The target is the head-tail adaptor from Stappiaceae: MRAGAYRTPVKLEQPVHTAAADGSASLVYLFAGDDFAQIKPLRQSETLRSGRLEGIATHQLRLRYRDDLAGGWRILSGQRTFRILSTAAADDRSREIICLAEEEGT

The starting nanobody, numbered sequentially along its chain, was: QVQLVESGGGLVQPGGSLRLSCAASGFTIGSQHMIWVRQAPGKGPEWIAYIDKGKIRLRDDSTKGRFTISRDNAKNTLYLQMTSLKPEDTALYYCARKNEENPFTWYRGPGTQVTVSS

The predicted pose of the binder on its target:
């Protein structure tokens, strides 16, 4: 049994928008679990598609299938932060989810 | 109307303890998803503790086991017990509950200020 392609331990964070009665609002990232991912840098990517893809994908992350990841979520690996732009399952019976993400910060 | 009101903050010396309260009205906290968040001046908000029915998550990387979350359904109140307080715990602390109709949006209270200083 070989170690799977998902060798990098990651933390998953769900975006949560909090709103107060006085109109105050903020975005908090709630820890949503640990997982393992394969993290691959993308070569060159520069396409805007009708404004639905906000950001430029820098990496592809592959995880075993889970149904909660979506655009706006963060995947953390150590000090690195990956903001998910889009997700896709490989097919109807896929055991994988593929995330296109932008690595944030310097 | 649905309201959350935090209390129990204040000025405390390093090493001290505080218990924050989040009193709910207009709904029963029962098994609601609830969270404590803090925000220090000039910093982004940070989740501290989360309770989901009977499951609890604590942010141990920043609180180092010094904080606990609980609720008292009879008093319809959520608590955050803080011990061994440090200056870096200085922040506005607020509670929030999940909006069942829009789970990306949570209702929060106005918060209670905690200041840890000698």
């Amino acid at each position: 049994m070989r170690a799977g392609a998902y060798r990098t331990p990651v933390k998953l964070e769900q975006p949560v928008h909090t709103a107060a009665a006085d109109g105050s609002a903020s975005l908090v990232y709630l820890f949503a679990g640990d997982d393992f991912a394969q993290i691959k840098p993308l070569r060159q990517s520069e396409t805007l598609r009708s404004g639905r893809l906000e950001g430029i994908a820098t990496h592809q992350l592959r995880l075993r299938y889970r149904d909660d990841l979506a655009g706006g979520w963060r995947i953390l690996s150590g000090q690195r932060t990956f903001r998910i732009l889009s997700t896709a399952a490989a097919d109807d019976r896929s055991r994988e989810i593929i995330c296109l993400a932008e690595e944030e910060g310097t | 109307q649905v309201q959350l009101v935090e209390s129990g903050g204040g000025l405390v010396q390093p090493g001290g303890s505080l218990r924050l309260s989040c009193a709910a009205s207009g709904f029963t906290i029962g098994s609601q998803h609830m969270i404590w968040v803090r925000q220090a001046p000039g910093k982004g908000p940070e989740w501290i503790a989360y309770i989901d029915k009977g499951k609890i998550r604590l942010r141990d990387d920043s609180t180092k086991g010094r904080f606990t979350i609980s609720r008292d359904n009879a008093k319809n109140t959520l608590y955050l017990q803080m011990t061994s307080l440090k200056p870096e715990d200085t922040a506005l602390y607020y509670c929030a509950r999940k909006n069942e109709e829009n789970p990306f949006t949570w209702y929060r209270g106005p918060g209670t200020q905690v200041t840890v200083s000698s």

Nothing here was measured: every structure and outcome is a computed prediction.

Trial 1 made T105→K and W106→L in the binder's CDR3. T105 had grazed target H17, while W106 lay against target V16 and T18 and formed backbone hydrogen bonds with H17 and A19. Predicted binding was reduced, and the starting nanobody remained the working design. The variant could not be placed reliably on the target, so neither replacement could be singled out.

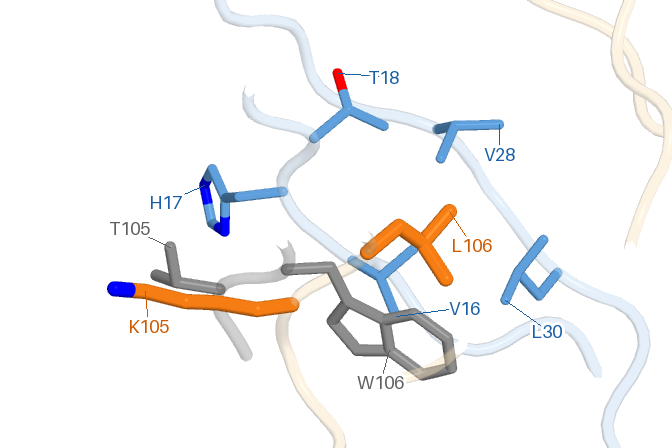
W106→L and T105→K are shown near target V16, H17 and T18, with old side chains gray, new ones orange and target residues blue. Here and below, any dashes link polar atoms that lie close in one sampled model; a bond that most other predictions lack is treated as absent in the text.

Trial 2 paired K55→E in CDR2 with Y107→A in CDR3. K55 had no lasting contact with the target, and Y107 only brushed target A19. The result was a better predicted binder and became the working design. E55 and A107 touched no more than their predecessors had, leaving the gain unexplained.

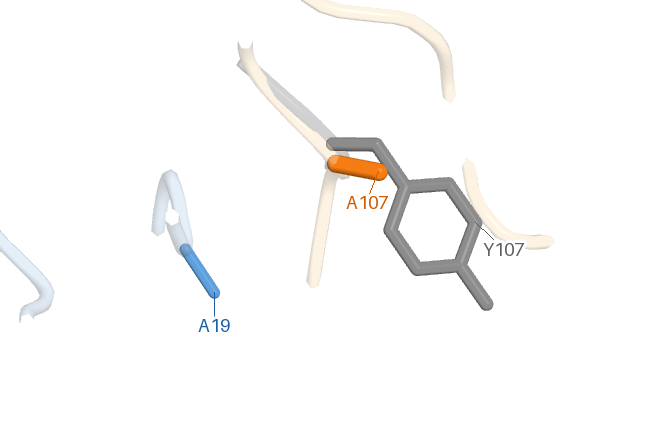
Y107→A is shown beside target A19.

Trial 3 combined R57→K, P103→F and W106→L. R57, in CDR2, had hydrogen-bonded to the backbone of target F31, P103 had no regular partner, and W106 rested on target V16 beside its backbone bonds. Predicted binding was greatly reduced, and no dependable pose emerged. Leucine at 106 had now appeared in two setbacks, suggesting that it filled tryptophan's place poorly, though it was never tested alone.

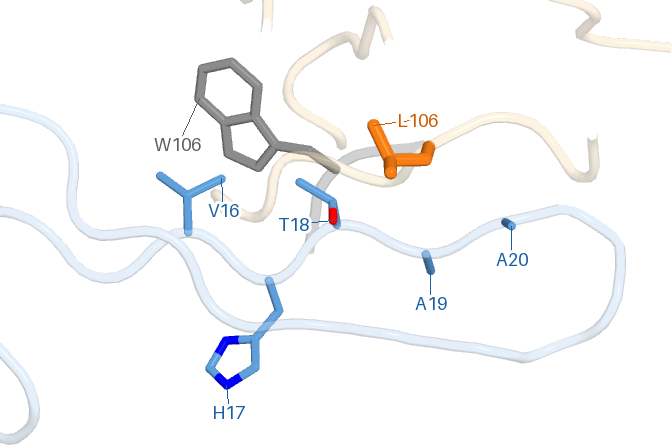
W106→L is shown along target V16 to A20.

Trial 4 introduced L58→F, at a CDR2 position without steady contact, and W106→M, where the ring lay on target V16. This variant was a poorer predicted binder. M106 kept the backbone bonds and reached target V16, T18, V28 and L30. Elsewhere, binder I35 and W47 gained contacts and Y50 moved from target L30 to F31, but binder R57 and Y94 lost hydrogen bonds to target F31 and T18. That trade may have been unfavorable in this background.

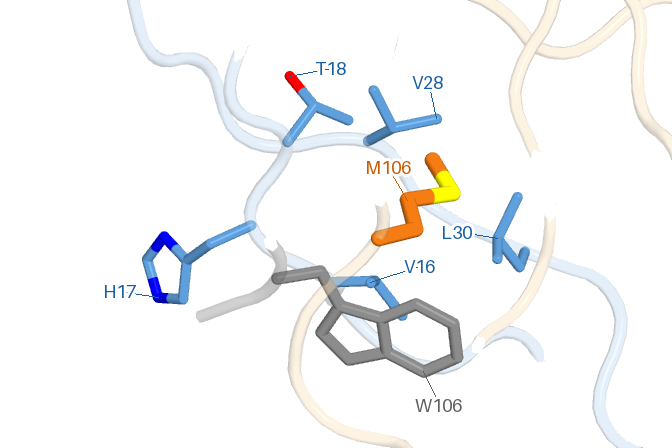
W106→M is shown among target V16, T18, V28 and L30.

Trial 5 tested Y50→I in CDR2 with A96→Y in CDR3. Y50 had leaned on target L30, and A96 lay at the edge of target T18. Predicted binding fell sharply, with no trustworthy placement. Losing the ring at 50 or crowding the small site at 96 could each have been responsible.

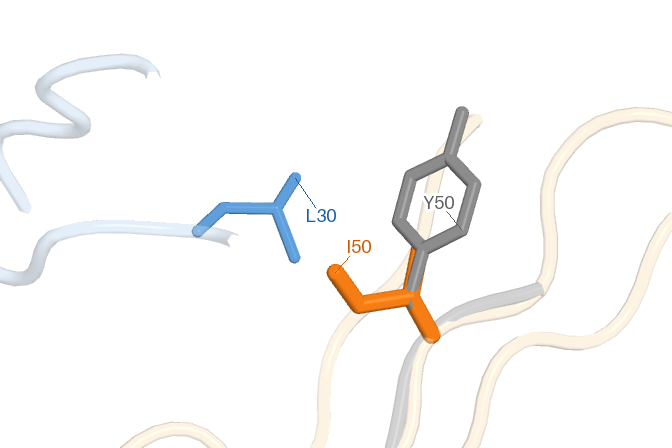
Y50→I is shown next to target L30.

Trial 6 changed CDR3 through K98→L, F104→P and W106→M. K98 had no consistent partner, F104 hydrogen-bonded through its backbone to target H17, and W106 covered target V16. Predicted binding was reduced. In a shifted pose, L98 skimmed target V16 and L30, P104 met target Q14 and V16, and M106 spread as in trial 4. Binder Y50, R57 and Y94 again lost their earlier contacts, which perhaps outweighed the new packing.

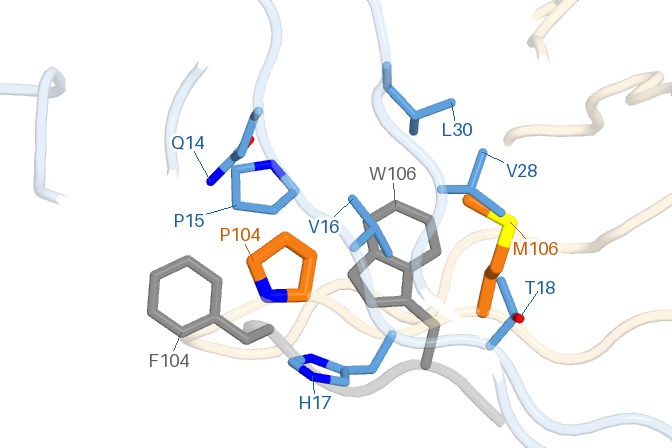
W106→M and F104→P are shown with target Q14 to T18, V28 and L30.

Trial 7 made F104→S and T105→E. F104 had bonded to target H17 through its backbone, and T105 lightly touched target H17 and A19. Predicted binding improved, and both replacements entered the working design. S104 kept the bond between backbones, E105 grazed target H17, and binder W106 regained contact with target T18. The phenyl ring was apparently dispensable, as fits a main-chain interaction, but neither replacement could be credited separately.

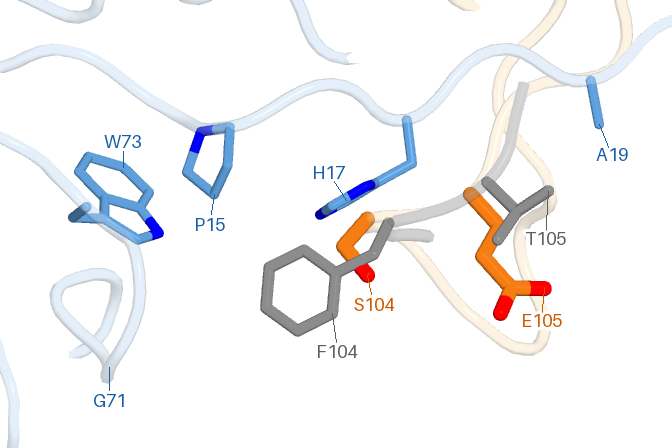
F104→S and T105→E are shown near target P15, H17 and A19.

Trial 8 joined Y50→V to A107→F. Y50 had rested on target L30, while A107 just reached target A19. The pair gave a poorer predicted binder, although V50 still met target L30 and F107 added contact with target A21. The contacts offered no clear cause, though the result agreed with a preference for a ring at 50.

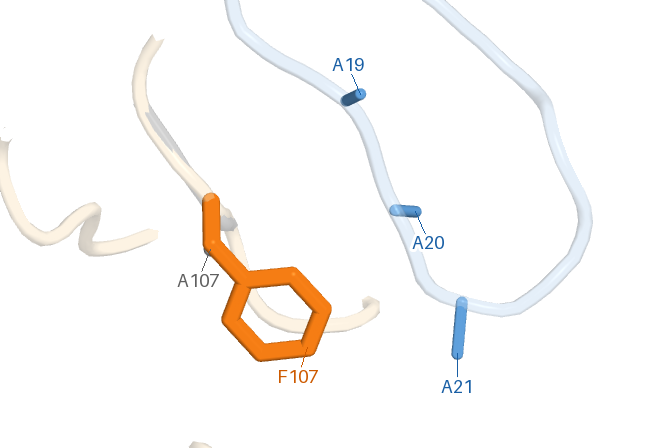
A107→F is shown beside target A19, A20 and A21.

Trial 9 brought together Y50→F, R57→H and A96→V. The old residues had, respectively, lain against target L30, bonded to the backbone of F31 and brushed T18. Predicted binding was much reduced, and the binder's position became uncertain. Histidine may have been too short to stand in for arginine, but the other replacements could also have contributed.

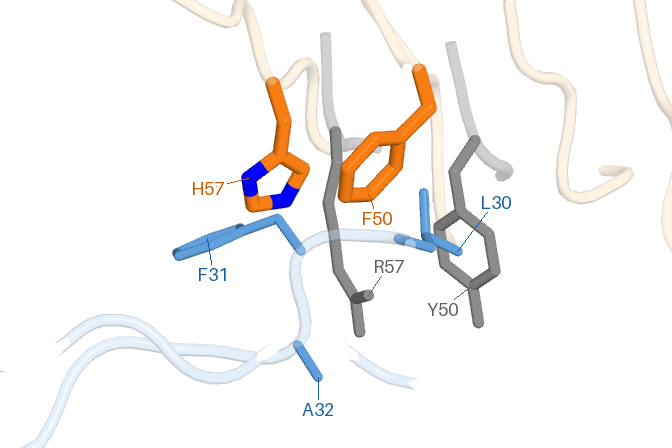
R57→H and Y50→F are shown with target L30, F31 and A32.

Trial 10 combined L58→F, S104→P and W106→M. L58 had no steady partner, S104 bonded to the backbone of target H17, and W106 lay on target V16 and T18. Predicted binding improved, and all three were carried into the working design.

F58 remained without steady contact. Proline, which has no backbone NH, lost the bond to target H17 but settled against Q14 and V16. M106 kept its backbone bonds and spanned target V16, T18, V28 and L30, a largely nonpolar patch suited to a flexible hydrophobic chain. Binder W47 gained a hydrogen bond to target E13, and binder R57 exchanged its bond to target F31 for packing, close to the like charge of target K11. Binder Y50 left target L30, and binder Y94 lost its bond to target T18. Each replacement had appeared in a poorer variant in trial 4 or 6, with similar losses, so the benefit probably depended on this combination or on the E105 background.

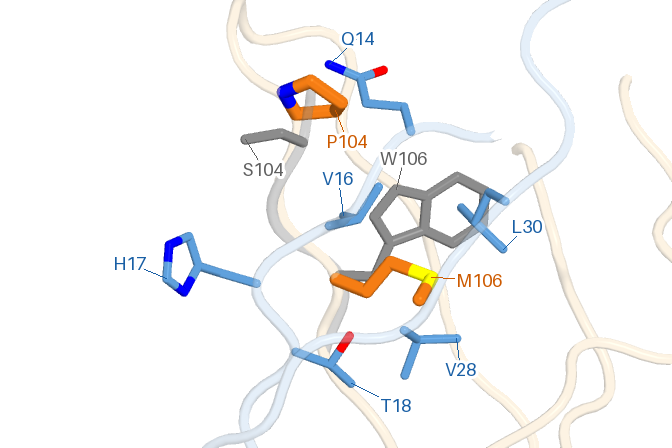
W106→M and S104→P are shown among target Q14, V16, T18, V28 and L30.

Trial 11 made K98→I, E105→Y and M106→N. K98 had skimmed target L30, E105 had grazed target V16 and H17, and M106 filled the nonpolar patch. This was a far poorer predicted binder, with no credible pose. Polar asparagine plausibly suited the patch badly, although its effect was not isolated.

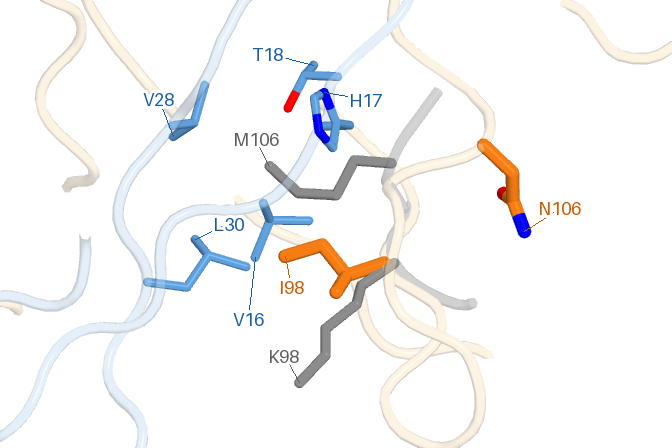
M106→N and K98→I are shown near target V16, T18, V28 and L30.

Trial 12 altered CDR2 with Y50→P and R59→G. Y50 now lay against target F31, and R59 formed a salt bridge with target E13 near the positive R74. Predicted binding dropped steeply, and the complex could not be modelled with confidence. Besides removing a ring and a charge pair, proline and glycine may have unsettled the local backbone.

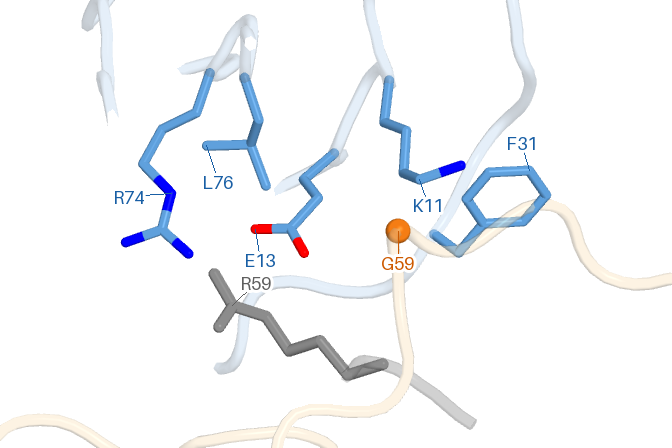
R59→G is shown with target K11, E13, F31 and R74.

Trial 13 paired Y50→F, at the contact with target F31, and A107→S, at the fringe of target A19. Predicted binding was essentially unchanged, and the working design stayed as it was. Both new residues kept the old contacts, suggesting that the tyrosine hydroxyl mattered little and that 107 tolerated another small side chain.

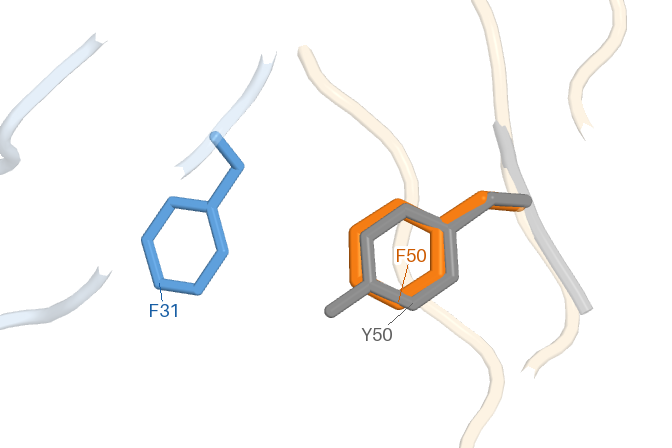
Y50→F is shown beside target F31.

Trial 14 tried Y50→F with P104→T. Y50 had touched target F31, and P104 had nestled against target Q14 and V16. Predicted binding was reduced. F50 kept its contact, while T104 traded proline's packing for a backbone bond to target H17. Binder Y94 gained a hydrogen bond to target S26, as did binder R108 to target T18 and S24. Since Y50→F had seemed harmless in trial 13, losing proline's packing or rigidity was the likelier cause.

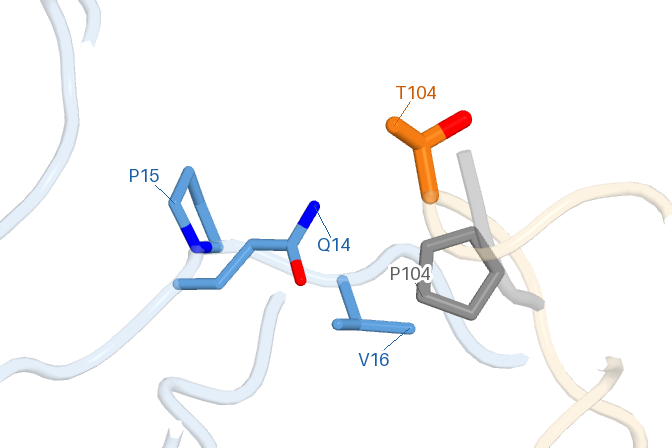
P104→T is shown next to target Q14, P15 and V16.

Trial 15 introduced R57→L and K98→R. R57 had lain on target F31, near K11, and formed a salt bridge with D34; K98 only brushed target L30. A much poorer predicted binder resulted, without a reliable placement. Leucine could not pair with target D34, a plausible cost, though R98 may have added to it.

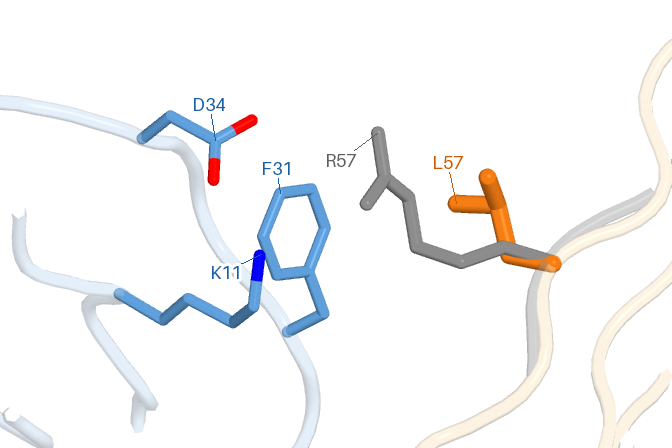
R57→L is shown with target K11, F31 and D34.

Trial 16 made E105→T, at the light contact with target V16 and H17, and M106→T, over the nonpolar patch. Predicted binding was greatly reduced, and the pose was left in doubt. Short, branched threonine probably lacked methionine's reach toward target V28 and L30, but the loss of binder E105 could also have mattered.

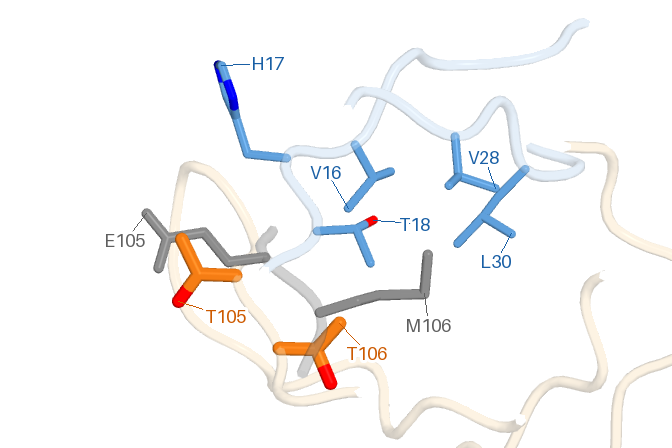
M106→T and E105→T are shown near target V16, H17, V28 and L30.

Trial 17 combined I35→M in CDR1 with K98→I and M106→Y. All three old residues had met target L30, K98 only faintly, and M106 also covered target V16, T18 and V28. Predicted binding fell far, and no convincing complex emerged. A rigid tyrosine beside two altered neighbors may have fitted this surface poorly.

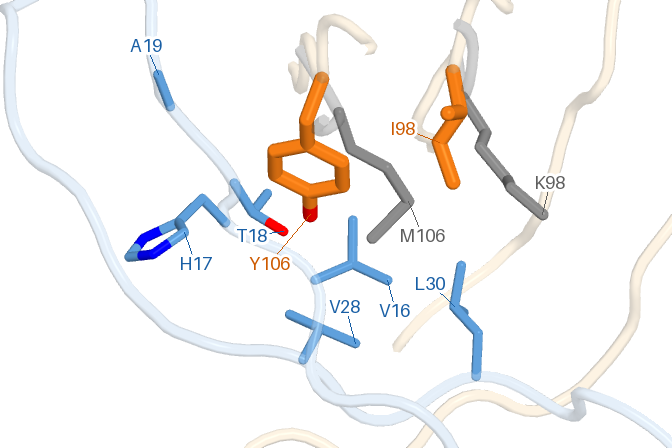
M106→Y and K98→I are shown among target V16, T18, V28 and L30.

The best design was that of trial 10, a far better predicted binder than the start, with an interface modelled at moderate confidence. It carried K55→E, L58→F, F104→P, T105→E, W106→M and Y107→A: QVQLVESGGGLVQPGGSLRLSCAASGFTIGSQHMIWVRQAPGKGPEWIAYIDKGEIRFRDDSTKGRFTISRDNAKNTLYLQMTSLKPEDTALYYCARKNEENPPEMARGPGTQVTVSS

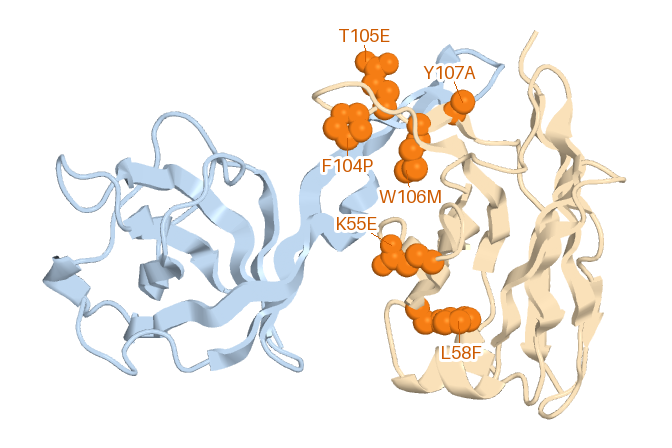
The final complex is shown with the target pale blue, the binder pale orange and side chains that differ from the start as orange spheres.

Against this target, the predictions favored backbone pairing from binder 106 and 108 to target H17 and A19, supported by hydrophobic packing. Methionine at 106 and proline at 104 served best, in the company of F58 and E105. Binder I35, V37, P45 and W47 covered target V28, L30 and F31, joined by an aromatic ring at 50, either tyrosine or phenylalanine. Arginines at binder 57 and 59 supplied long, positive partners for target D34 and E13, and a small residue sufficed at binder 107.

The predictions disfavored variants with leucine, asparagine, threonine or tyrosine at 106, a nonaromatic residue at 50, more bulk at 96, or replacements of R57, R59 or K98. Because replacements always came in groups, these preferences remained inferences, and added contacts alone did not ensure a better predicted binder.